Antibody Fv variants against a Sulfurovum peptidoglycan binding-like domain

The target is a peptidoglycan binding-like domain-containing protein from Sulfurovum sp. bin170, possibly a single domain of it: MNETDFESLKLGCQGSMVLIAQKMLNSIGYQLEENGDFDIKMEQAVRDFQIDSNSLAVNGVIDSETMIAIDTAISLQKAS

The starting binder is an antibody Fv: VH: QVQLQQSGPELVRPGASVKMSCKASGYTSTAFAIHWVKQRPGQALEWIGMIQLSTGSATLNQKFRGKATLNVDKSSNTAYMQLSSLTSEDSAVYYCARLLSTSAYWGQGTTLTVSS VL: DIQMTQSPASLSASVGETVTITCRASENINTYLTWYQQKQGKSPQLLVYNADDLAEGVPSRFSGSGSGTQFSLKINSLQPEDFGGYFCQHAGTSLFTFGGGTKLEVK

Predicted starting complex, target first:
């Protein structure tokens, strides 16, 4: 595996990786437009997720650590 | 919809401790935090801290260090707040809440009266 | 810590009037500002998020504006149900801060 190939997703980014991140966040209860555009509302959702984690830097940027944490949160999904 | 149900009102004497609860339901993931907020009669809201339901990781407002302790029971998805060394200044309504930049869900509040 | 300064602390107005309340942040908080309404004896209710987005079910006579350090909540054509408390909140970091609140009273 190459050294960190993950390119961070942040405000202004566009494309399929942004769309995937939107779908992942929506699956754990966020309500983002799934349009592949990283807008201010998406940045705030990422900041909310980072705050809730209580372990991530709160900067609204999806780096590799944030992406891993989102994936972990998806694996914790259970209706109570 | 996330729903937060808080424990009932408390009447306690100065110097005692009290523990109140906030049970979360109606969520798709337990990877979120419960916030605690104090409001004295006629006063502004004051943020106490937050605790992550799935990990128990907590952050407190420094003003409440030594006063408030936050815990979770992961099996029942219930957050707890203990207040110690109670004085009349602790008489307030205490809310639990899920606070996001895009939404907010509040419990109904727990009234604490500290009476000598 | 970010301080939120809300003004005025109280405001008297008549039904049908337009009022504006403001919040100032001690440092740039972009658009990470929420407005709540709180009726006496009730939990706060979300009015505006992201500084200018209305929450679901909030009448269009409410509007939020601002970014950076200066924010406003405007209520056009006040209705009897609009009297009560209003609070701003910063939630863009791990430490949350509320404004001191505004009591909106009938004149």
């Amino acid at each position: 595996m190459n050294e960190t190939d993950f390119e961070s997703l942040k405000l202004g980014c566009q494309g399929s990786m942004v769309l995937i991140a939107q779908k992942m966040l929506n699956s754990i209860g966020y309500q983002l437009e799934e349009n592949g555009d990283f807008d201010i509302k998406m940045e705030q959702a990422v900041r909310d997720f980072q705050i809730d984690s209580n372990s991530l830097a709160v900067n609204g940027v999806i780096d590799s650590e944030t992406m891993i944490a989102i994936d972990t949160a998806i694996s914790l999904q259970k209706a109570s | 919809q996330v729903q937060l149900q808080q424990s009932g009102p408390e009447l306690v004497r100065p110097g005692a401790s009290v523990k109140m609860s906030c049970k979360a339901s109606g969520y798709t993931s337990t990877a979120f935090a419960i916030h605690w907020v104090k409001q004295r009669p006629g006063q502004a809201l004051e943020w106490i801290g937050m605790i992550q339901l799935s990990t128990g990781s907590a952050t407190l407002n420094q003003k409440f260090r030594g006063k408030a302790t936050l815990n979770v029971d992961k099996s029942s998805n219930t957050a707890y707040m203990q207040l110690s060394s109670l004085t009349s200044e602790d008489s307030a309504v205490y809310y639990c809440a899920r606070l996001l930049s895009t939404s907010a869900y509040w419990g109904q509040g727990t009234t604490l009266t500290v009476s000598s | 810590d970010i301080q939120m300064t809300q003004s005025p602390a109280s405001l008297s107005a008549s039904v049908g009037e337009t009022v504006t309340i403001t919040c100032r942040a001690s440092e740039n908080i972009n658009t990470y500002l929420t407005w709540y309404q709180q009726k006496q004896g009730k939990s706060p209710q979300l009015l505006v998020y992201n500084a200018d987005d209305l929450a679901e079910g909030v009448p269009s006579r409410f509007s939020g504006s601002g970014s950076g350090t200066q924010f406003s909540l405007k209520i056009n054509s006040l209705q009897p149900e609009d009297f009560g408390g209003y609070f701003c909140q910063h939630a863009g970091t791990s430490l949350f801060t509320f404004g001191g609140g505004t009591k909106l009273e009938v004149k």

Numbering is sequential along each chain. Binder residues are marked heavy-chain or light-chain, and unmarked residues are the target's. The site centres on the helical stretch from Gln44 to Asp52 and the loop residue Asn54, with Ile28, Ala73 and Ser80 also in contact. At the start, heavy-chain CDR-H1 lies against those last three, CDR-H2 meets Ile51 and Asn54, and CDR-H3 meets Gln44, Asp48 and Asp52. The light chain covers Gln44, Arg47 and Ile51.

All structures and binding changes here are computed predictions, and none has been confirmed by measurement. Each variant is built on the running best and compared with it.

1. The swaps are heavy-chain p.Thr28Asn, p.Gln52Ser and p.Ser54Phe. The old threonine grazes Ser27, Ile28, Gly29 and Gln77, the glutamine grazes Asp52 and Ser53, and the serine brushes Leu76. The variant outperforms the start in silico and becomes the running best. In a shifted pose, the asparagine hydrogen-bonds to Gln77 and rests on Ile28 and Gly29. The new serine bonds to the Asp52 backbone and sits against Ser53, while the phenylalanine covers Phe49, Asp52, Ser53 and Ala73. Heavy-chain Thr55 also gains a bond to the Ser53 backbone. A small polar residue beside a broad ring probably lets CDR-H2 settle closer, though no swap can be credited alone.

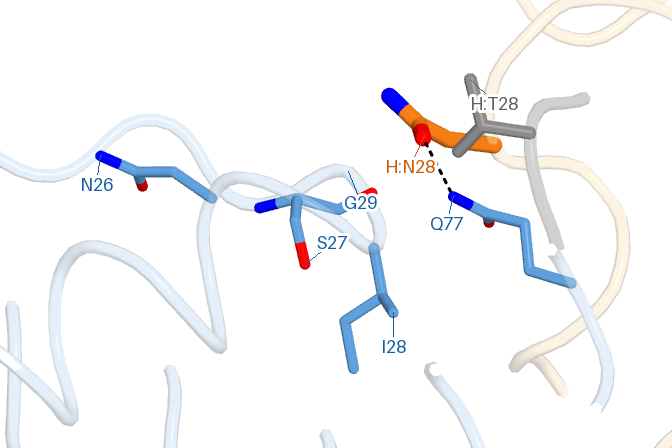
Heavy-chain p.Thr28Asn near Ile28, Gly29 and Gln77, with the old side chain gray, the new one orange and target residues blue. These views use one predicted model apiece and draw its polar contacts as dashes; a bond that most other predictions lack is treated as absent in the text.

2. Heavy-chain p.Thr30His, p.Ser52His and p.Thr55His come with light-chain p.Ser94Phe. Heavy-chain Ser52 and Thr55 bond to the backbone of Asp52 and Ser53 respectively. Heavy-chain Thr30 skims Gln77, and light-chain Ser94 skims Ile51, Asn54 and Val58. The predicted effect is strongly negative. The pose moves, both bonds disappear, and none of the new rings makes firm contact. Histidine is probably too bulky to replace short hydroxyl side chains so near the target backbone.

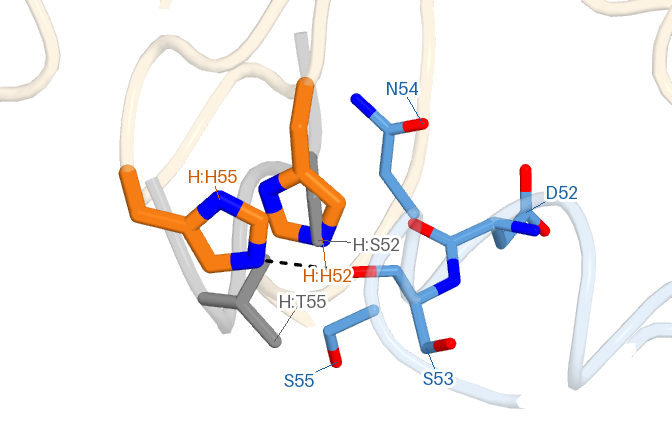
Heavy-chain p.Ser52His and p.Thr55His beside Asp52, Ser53 and Asn54.

3. This variant carries heavy-chain p.Phe32Met, p.Ala33Val, p.Met50Leu and p.Ala58His. The phenylalanine grazes Asp52 and the neighbouring alanine rests on it. The methionine spans Ile51 and Asn54, and heavy-chain Ala58 bonds to Asn54 through its backbone. The variant is predicted to bind much more weakly. The valine adds a backbone bond to Asp52, but the leucine misses Ile51, the histidine loses the Asn54 bond, and heavy-chain Ser52 lets go as the pose shifts. Branched leucine may lack methionine's flexible reach.

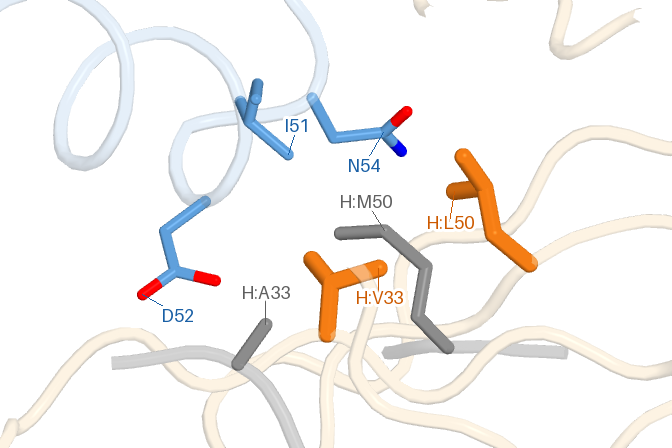
Heavy-chain p.Ala33Val and p.Met50Leu with Ile51, Asp52 and Asn54.

4. Heavy-chain p.Ser52Tyr and p.Arg98Pro join light-chain p.Tyr32Leu and p.Thr93Leu. The serine holds Asp52 and Ser53, and light-chain Tyr32 lies against Arg47 and hydrogen-bonds to it. The arginine only brushes Gly29, and the threonine Ile51. The variant underperforms badly in silico. No reliable pose emerges, so there are no new contacts to interpret. Crowding by the new tyrosine and distortion of CDR-H3 by proline are both plausible causes.

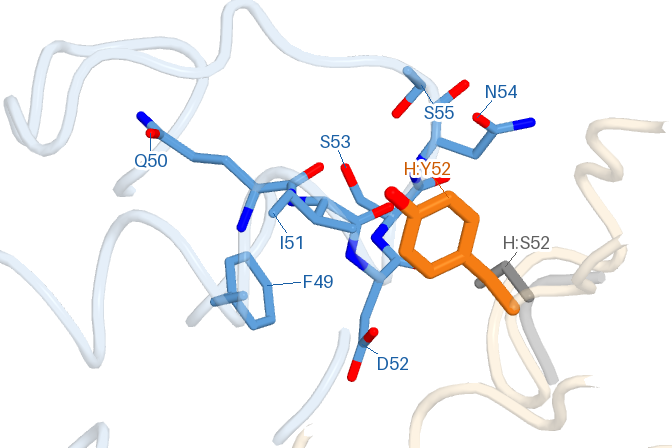
Heavy-chain p.Ser52Tyr, laid onto the earlier design's pose, near Ile51, Asp52, Ser53 and Asn54.

5. The swaps are heavy-chain p.Asn28Leu, p.Thr55Arg and p.Ser101Ala. The old residues hydrogen-bond to Gln77, the Ser53 backbone and Asp48 respectively. Much weaker binding is predicted. In the altered pose the leucine has no stable partner, and the arginine only skims Ser53, Ser55 and Leu76. The alanine meets Arg47 and keeps the backbone bond to Asp48, but has no hydroxyl for the side-chain bond. Losing polar contacts across the site likely explains the drop.

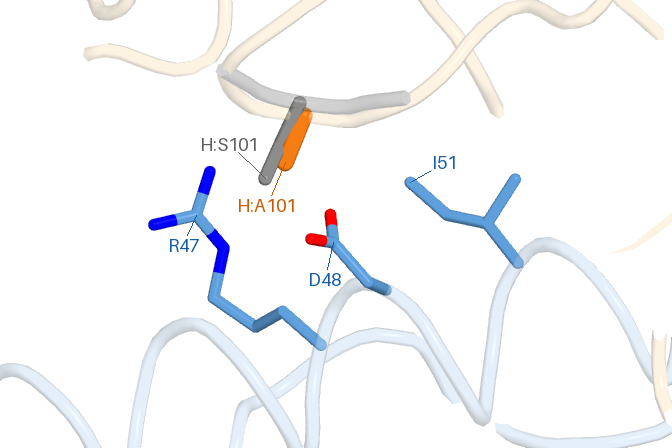
Heavy-chain p.Ser101Ala by Arg47, Asp48 and Ile51, with the old binder laid onto the new pose.

6. Here the heavy chain takes p.Asn28Ser, p.Ser57Gln and p.Ser101His. The asparagine bonds to Gln77, heavy-chain Ser57 to both the backbone and side chain of Asn54, and heavy-chain Ser101 to Asp48. The predicted effect is large and negative. The histidine preserves the Asp48 bonds and adds contact with Arg47, so the loss more likely lies elsewhere. The new serine seems too short to hold Gln77, and the glutamine retains only its own backbone's bond to Asn54.

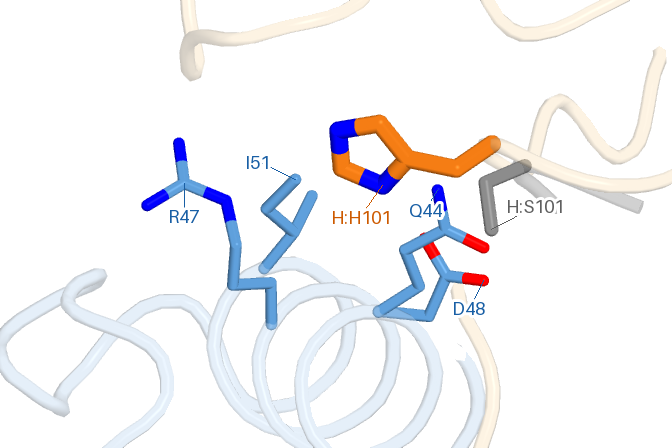
Heavy-chain p.Ser101His among Gln44, Arg47, Asp48 and Ile51.

7. Heavy-chain p.Ala31Tyr, p.Ala58Gln and p.Ser101Arg accompany light-chain p.Tyr32Lys. In that order, the old residues rest on Ile28 and bond to Asn54, Asp48 and Arg47. In silico, the variant underperforms by a wide margin. The model finds no dependable pose, leaving the cause uncertain. The new lysine and arginine may be repelled by Arg47, and tyrosine may be too large for the alanine's place.

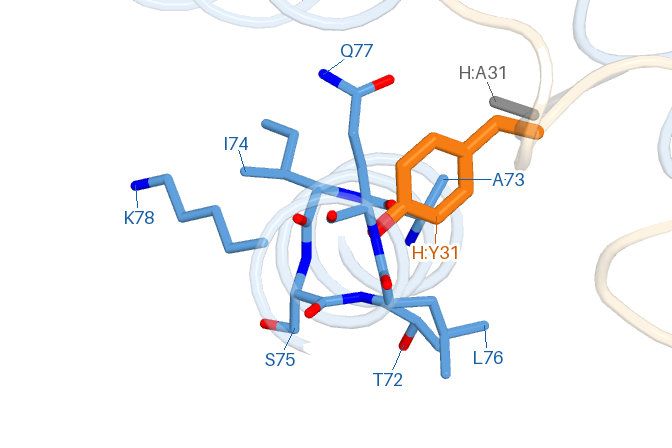
Heavy-chain p.Ala31Tyr, laid onto the earlier design's pose, near Ala73, Leu76 and Gln77.

8. Heavy-chain p.Ser52Gly is paired with light-chain p.Ser94Thr. The heavy-chain serine engages Asp52 and Ser53, while the light-chain serine lightly touches Ile51, Asn54 and Val58. This pair is predicted to bind far more weakly. The glycine merely grazes Asn54 and the threonine Leu56. As the pose shifts, heavy-chain Met50 leaves Ile51 and heavy-chain Phe54 leaves Phe49. Small size alone therefore seems insufficient at heavy-chain position 52, where the hydroxyl probably anchors the loop.

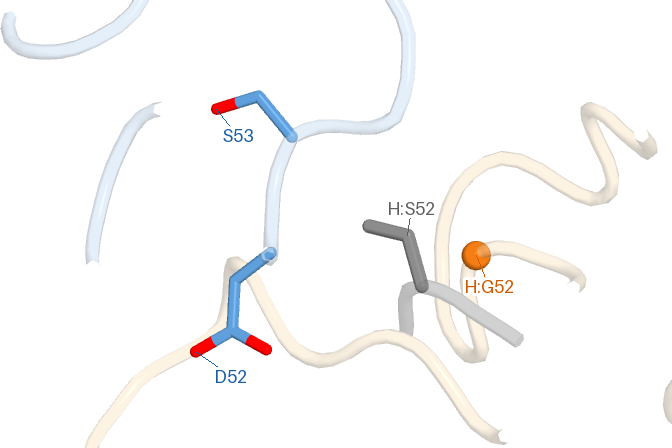
Heavy-chain p.Ser52Gly next to Asp52 and Ser53.

9. The variant combines heavy-chain p.Ser52Arg and p.Phe54Ser with light-chain p.Gly92Phe. The serine bonds to the Asp52 backbone, the old ring covers Phe49, Asp52, Ser53 and Ala73, and the glycine's backbone bonds to Arg47. It underperforms sharply in silico. The Arg47 bond survives, but the arginine lies against Asp52 without a salt bridge and the new serine holds nothing steadily. Heavy-chain Thr55 and Ser57 also lose bonds to the target backbone, suggesting that CDR-H2 loosens as a unit.

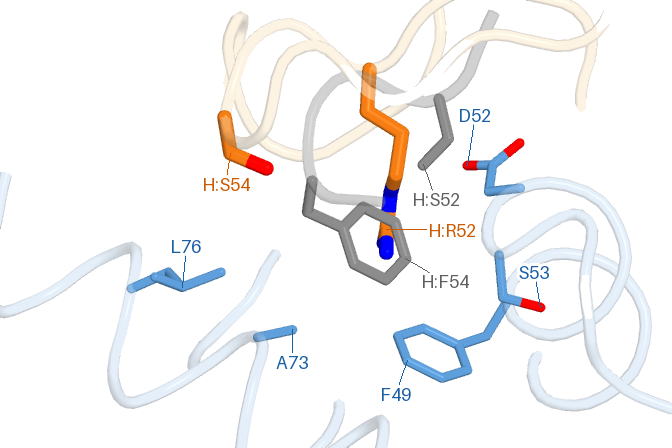
Heavy-chain p.Ser52Arg and p.Phe54Ser facing Phe49, Asp52, Ser53 and Ala73.

10. Heavy-chain p.Phe32Leu, p.Ala33Ser and p.Ser101Ala come with light-chain p.Tyr32Phe. The old phenylalanine grazes Asp52, the alanine rests on it, the serine bonds to Asp48, and the tyrosine bonds to Arg47. The predicted effect is negative. The new serine hydrogen-bonds to Asp52, but heavy-chain Ser52 loses its hold in the shifted pose. The new alanine and phenylalanine both touch Arg47, yet lack the hydroxyls that bonded to Asp48 and Arg47. These losses apparently outweigh the gain.

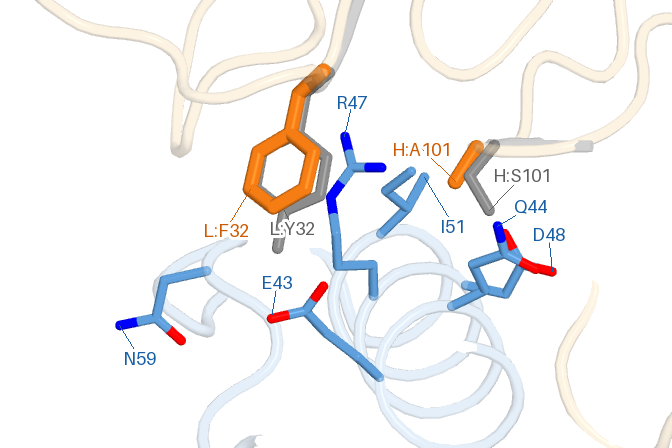
Heavy-chain p.Ser101Ala and light-chain p.Tyr32Phe near Gln44, Arg47 and Asp48, with the old binder laid onto the new pose.

11. The swaps are heavy-chain p.Phe32Trp, p.Ala33Ile, p.Thr59Ser and p.Thr102Ser. The phenylalanine skims Asp52 and the alanine sits against it. Heavy-chain Thr59 bonds to Asn54, and heavy-chain Thr102 brushes Gln44 and Asp48. Predicted binding is much weaker. The isoleucine gains a backbone bond to Asp52, the tryptophan and both serines make only glancing contact, and the Asn54 bond is lost. As in variants 3 and 10, the pose moves and heavy-chain Ser52 releases Asp52. Replacing heavy-chain Ala33 may displace it, although heavy-chain Phe32 changes each time too.

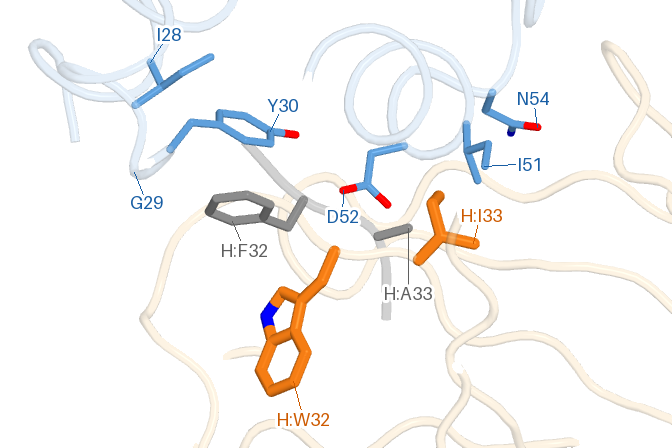
Heavy-chain p.Ala33Ile and p.Phe32Trp near Ile28, Ile51, Asp52 and Asn54.

12. Heavy-chain p.Leu100Asn is paired with light-chain p.Ser94Lys. The leucine rests on Asp48, and the serine skims Ile51, Asn54 and Val58. The variant is predicted to bind more tightly and becomes the running best. The asparagine stays against Asp48, while the lysine lies along Asn54 and Val58 and bonds to the Leu56 backbone. Heavy-chain Ser101 gains contact with Gln44. Lysine's length and amino tip probably reach a loop that serine, threonine and phenylalanine only graze. A polar neighbour may also suit Asp48, and the two effects cannot be separated.

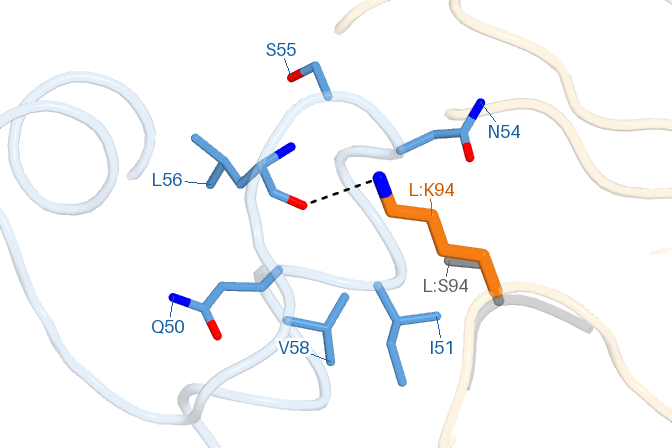
Light-chain p.Ser94Lys alongside Asn54, Leu56 and Val58.

13. The heavy chain takes p.Tyr27Thr, p.Thr30Ile, p.Ala31Leu and p.Ser103Glu. The tyrosine and serine have no lasting target contact here, the old threonine grazes Gln77 and Ser80, and the alanine rests on Ile28. The predicted effect is positive, making this the running best. The isoleucine meets Leu76 and the leucine bridges Ile28 and Ala73, plausibly burying more of this greasy patch. Heavy-chain Arg98 forms a salt bridge with Asp52, while contacts with Gly29, Ala73 and Gln44 are lost elsewhere in the heavy chain. The new threonine and glutamate stay clear of the target, so contacts reveal no role for them.

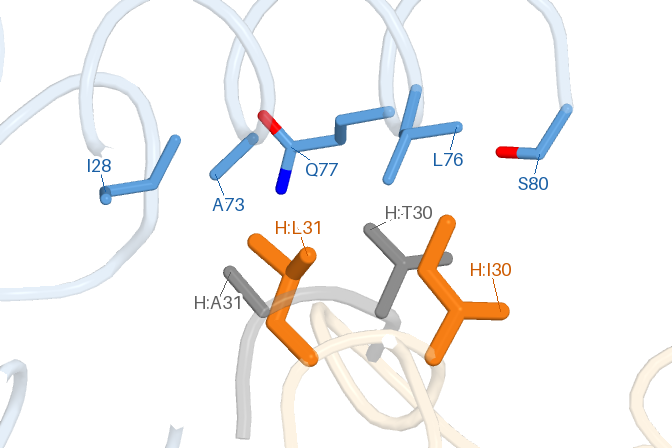
Heavy-chain p.Ala31Leu and p.Thr30Ile by Ile28, Ala73 and Leu76.

14. Heavy-chain p.Ser52Met, p.Phe54Tyr and p.Ser57Ile join light-chain p.Tyr32Ile. The serines bond to the Asp52 backbone and to Asn54, the phenylalanine covers Phe49, Asp52 and Ser53, and the light-chain tyrosine lies on Gln44 and Arg47. The variant underperforms heavily in silico. The pose shifts, leaving the methionine on Ser53 alone and the new tyrosine on Leu76. The heavy-chain isoleucine still lies against Asn54 but bonds only through its own backbone, and the light-chain isoleucine misses Gln44. Nonpolar bulk seems a poor substitute for the serine hydroxyls.

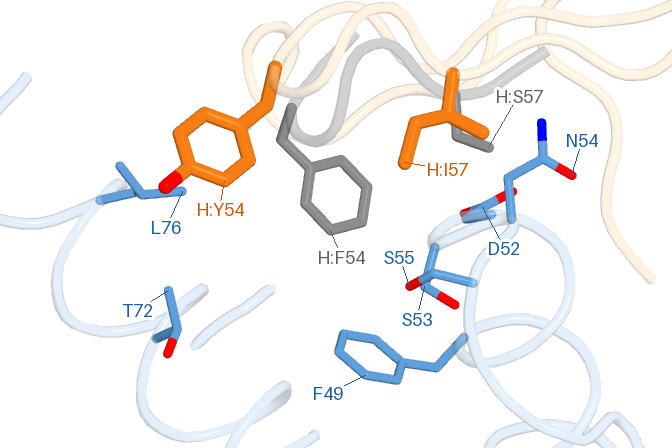
Heavy-chain p.Ser57Ile and p.Phe54Tyr near Phe49, Ser53, Asn54 and Leu76.

15. Heavy-chain p.Phe54Ser comes with light-chain p.Gly92His. The ring covers Phe49, Asp52 and Ser53, and the glycine's backbone bonds to Arg47. The variant is predicted to bind more weakly. The histidine keeps the Arg47 bond and light-chain Lys94 gains contacts with Ile51 and Asn54, but the serine only brushes Leu76. Heavy-chain Ser52 and Thr55 both lose their bonds to the target backbone. As in variant 9, the ring seems to support its neighbours, though both variants also replace light-chain Gly92.

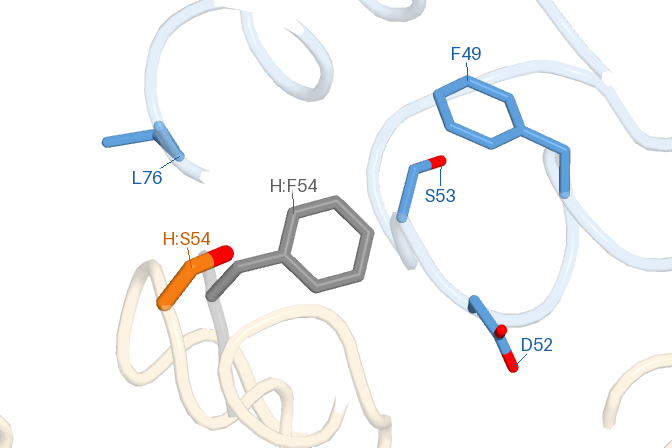
Heavy-chain p.Phe54Ser with Phe49, Asp52, Ser53 and Leu76.

The overall best is variant 13, which carries the swaps of variants 1, 12 and 13. It far outperforms the start in silico, and its interface is modelled with confidence.

Final sequence: VH: QVQLQQSGPELVRPGASVKMSCKASGTNSILFAIHWVKQRPGQALEWIGMISLFTGSATLNQKFRGKATLNVDKSSNTAYMQLSSLTSEDSAVYYCARLNSTEAYWGQGTTLTVSS VL: DIQMTQSPASLSASVGETVTITCRASENINTYLTWYQQKQGKSPQLLVYNADDLAEGVPSRFSGSGSGTQFSLKINSLQPEDFGGYFCQHAGTKLFTFGGGTKLEVK

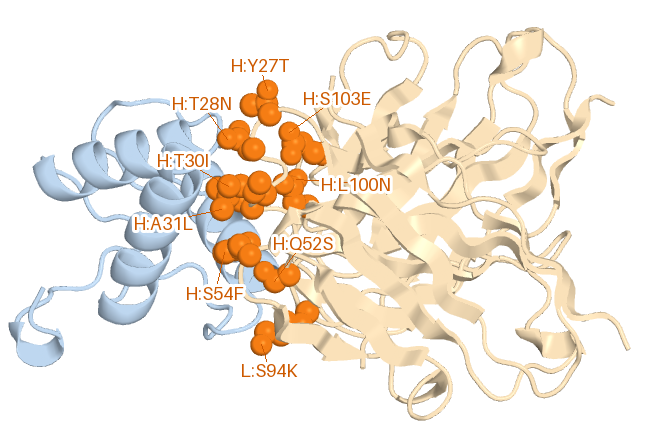
The whole final complex, with the target pale blue, the binder pale orange and side chains that differ from the start as orange spheres.

The predictions favor a binder whose CDR-H2 fits closely against the target's Asp52, Ser53 and Asn54. That means short hydroxyl side chains at heavy-chain Ser52, Thr55, Ser57 and Thr59, an aromatic ring at heavy-chain Phe54 over Phe49, and flexible heavy-chain Met50 reaching Ile51. On one flank they favor aliphatic heavy-chain Ile30 and Leu31 against Ile28, Ala73 and Leu76, with the amide of heavy-chain Asn28 bonding to Gln77. On the other they favor polar heavy-chain Asn100 and Ser101 at Asp48, aromatic light-chain Tyr32 on Gln44 and Arg47, and long light-chain Lys94 along Asn54 and Val58.

They disfavor bulky residues or glycine at heavy-chain position 52, loss of the heavy-chain Phe54 ring, changes to the heavy-chain Phe32–Ala33 pair, and possibly positive charge near Arg47. The salt bridge from heavy-chain Arg98 to Asp52 appears in the final design but also in many variants predicted to bind more weakly, so it is a poor guide alone. Every variant combines swaps, so each of these preferences remains an inference.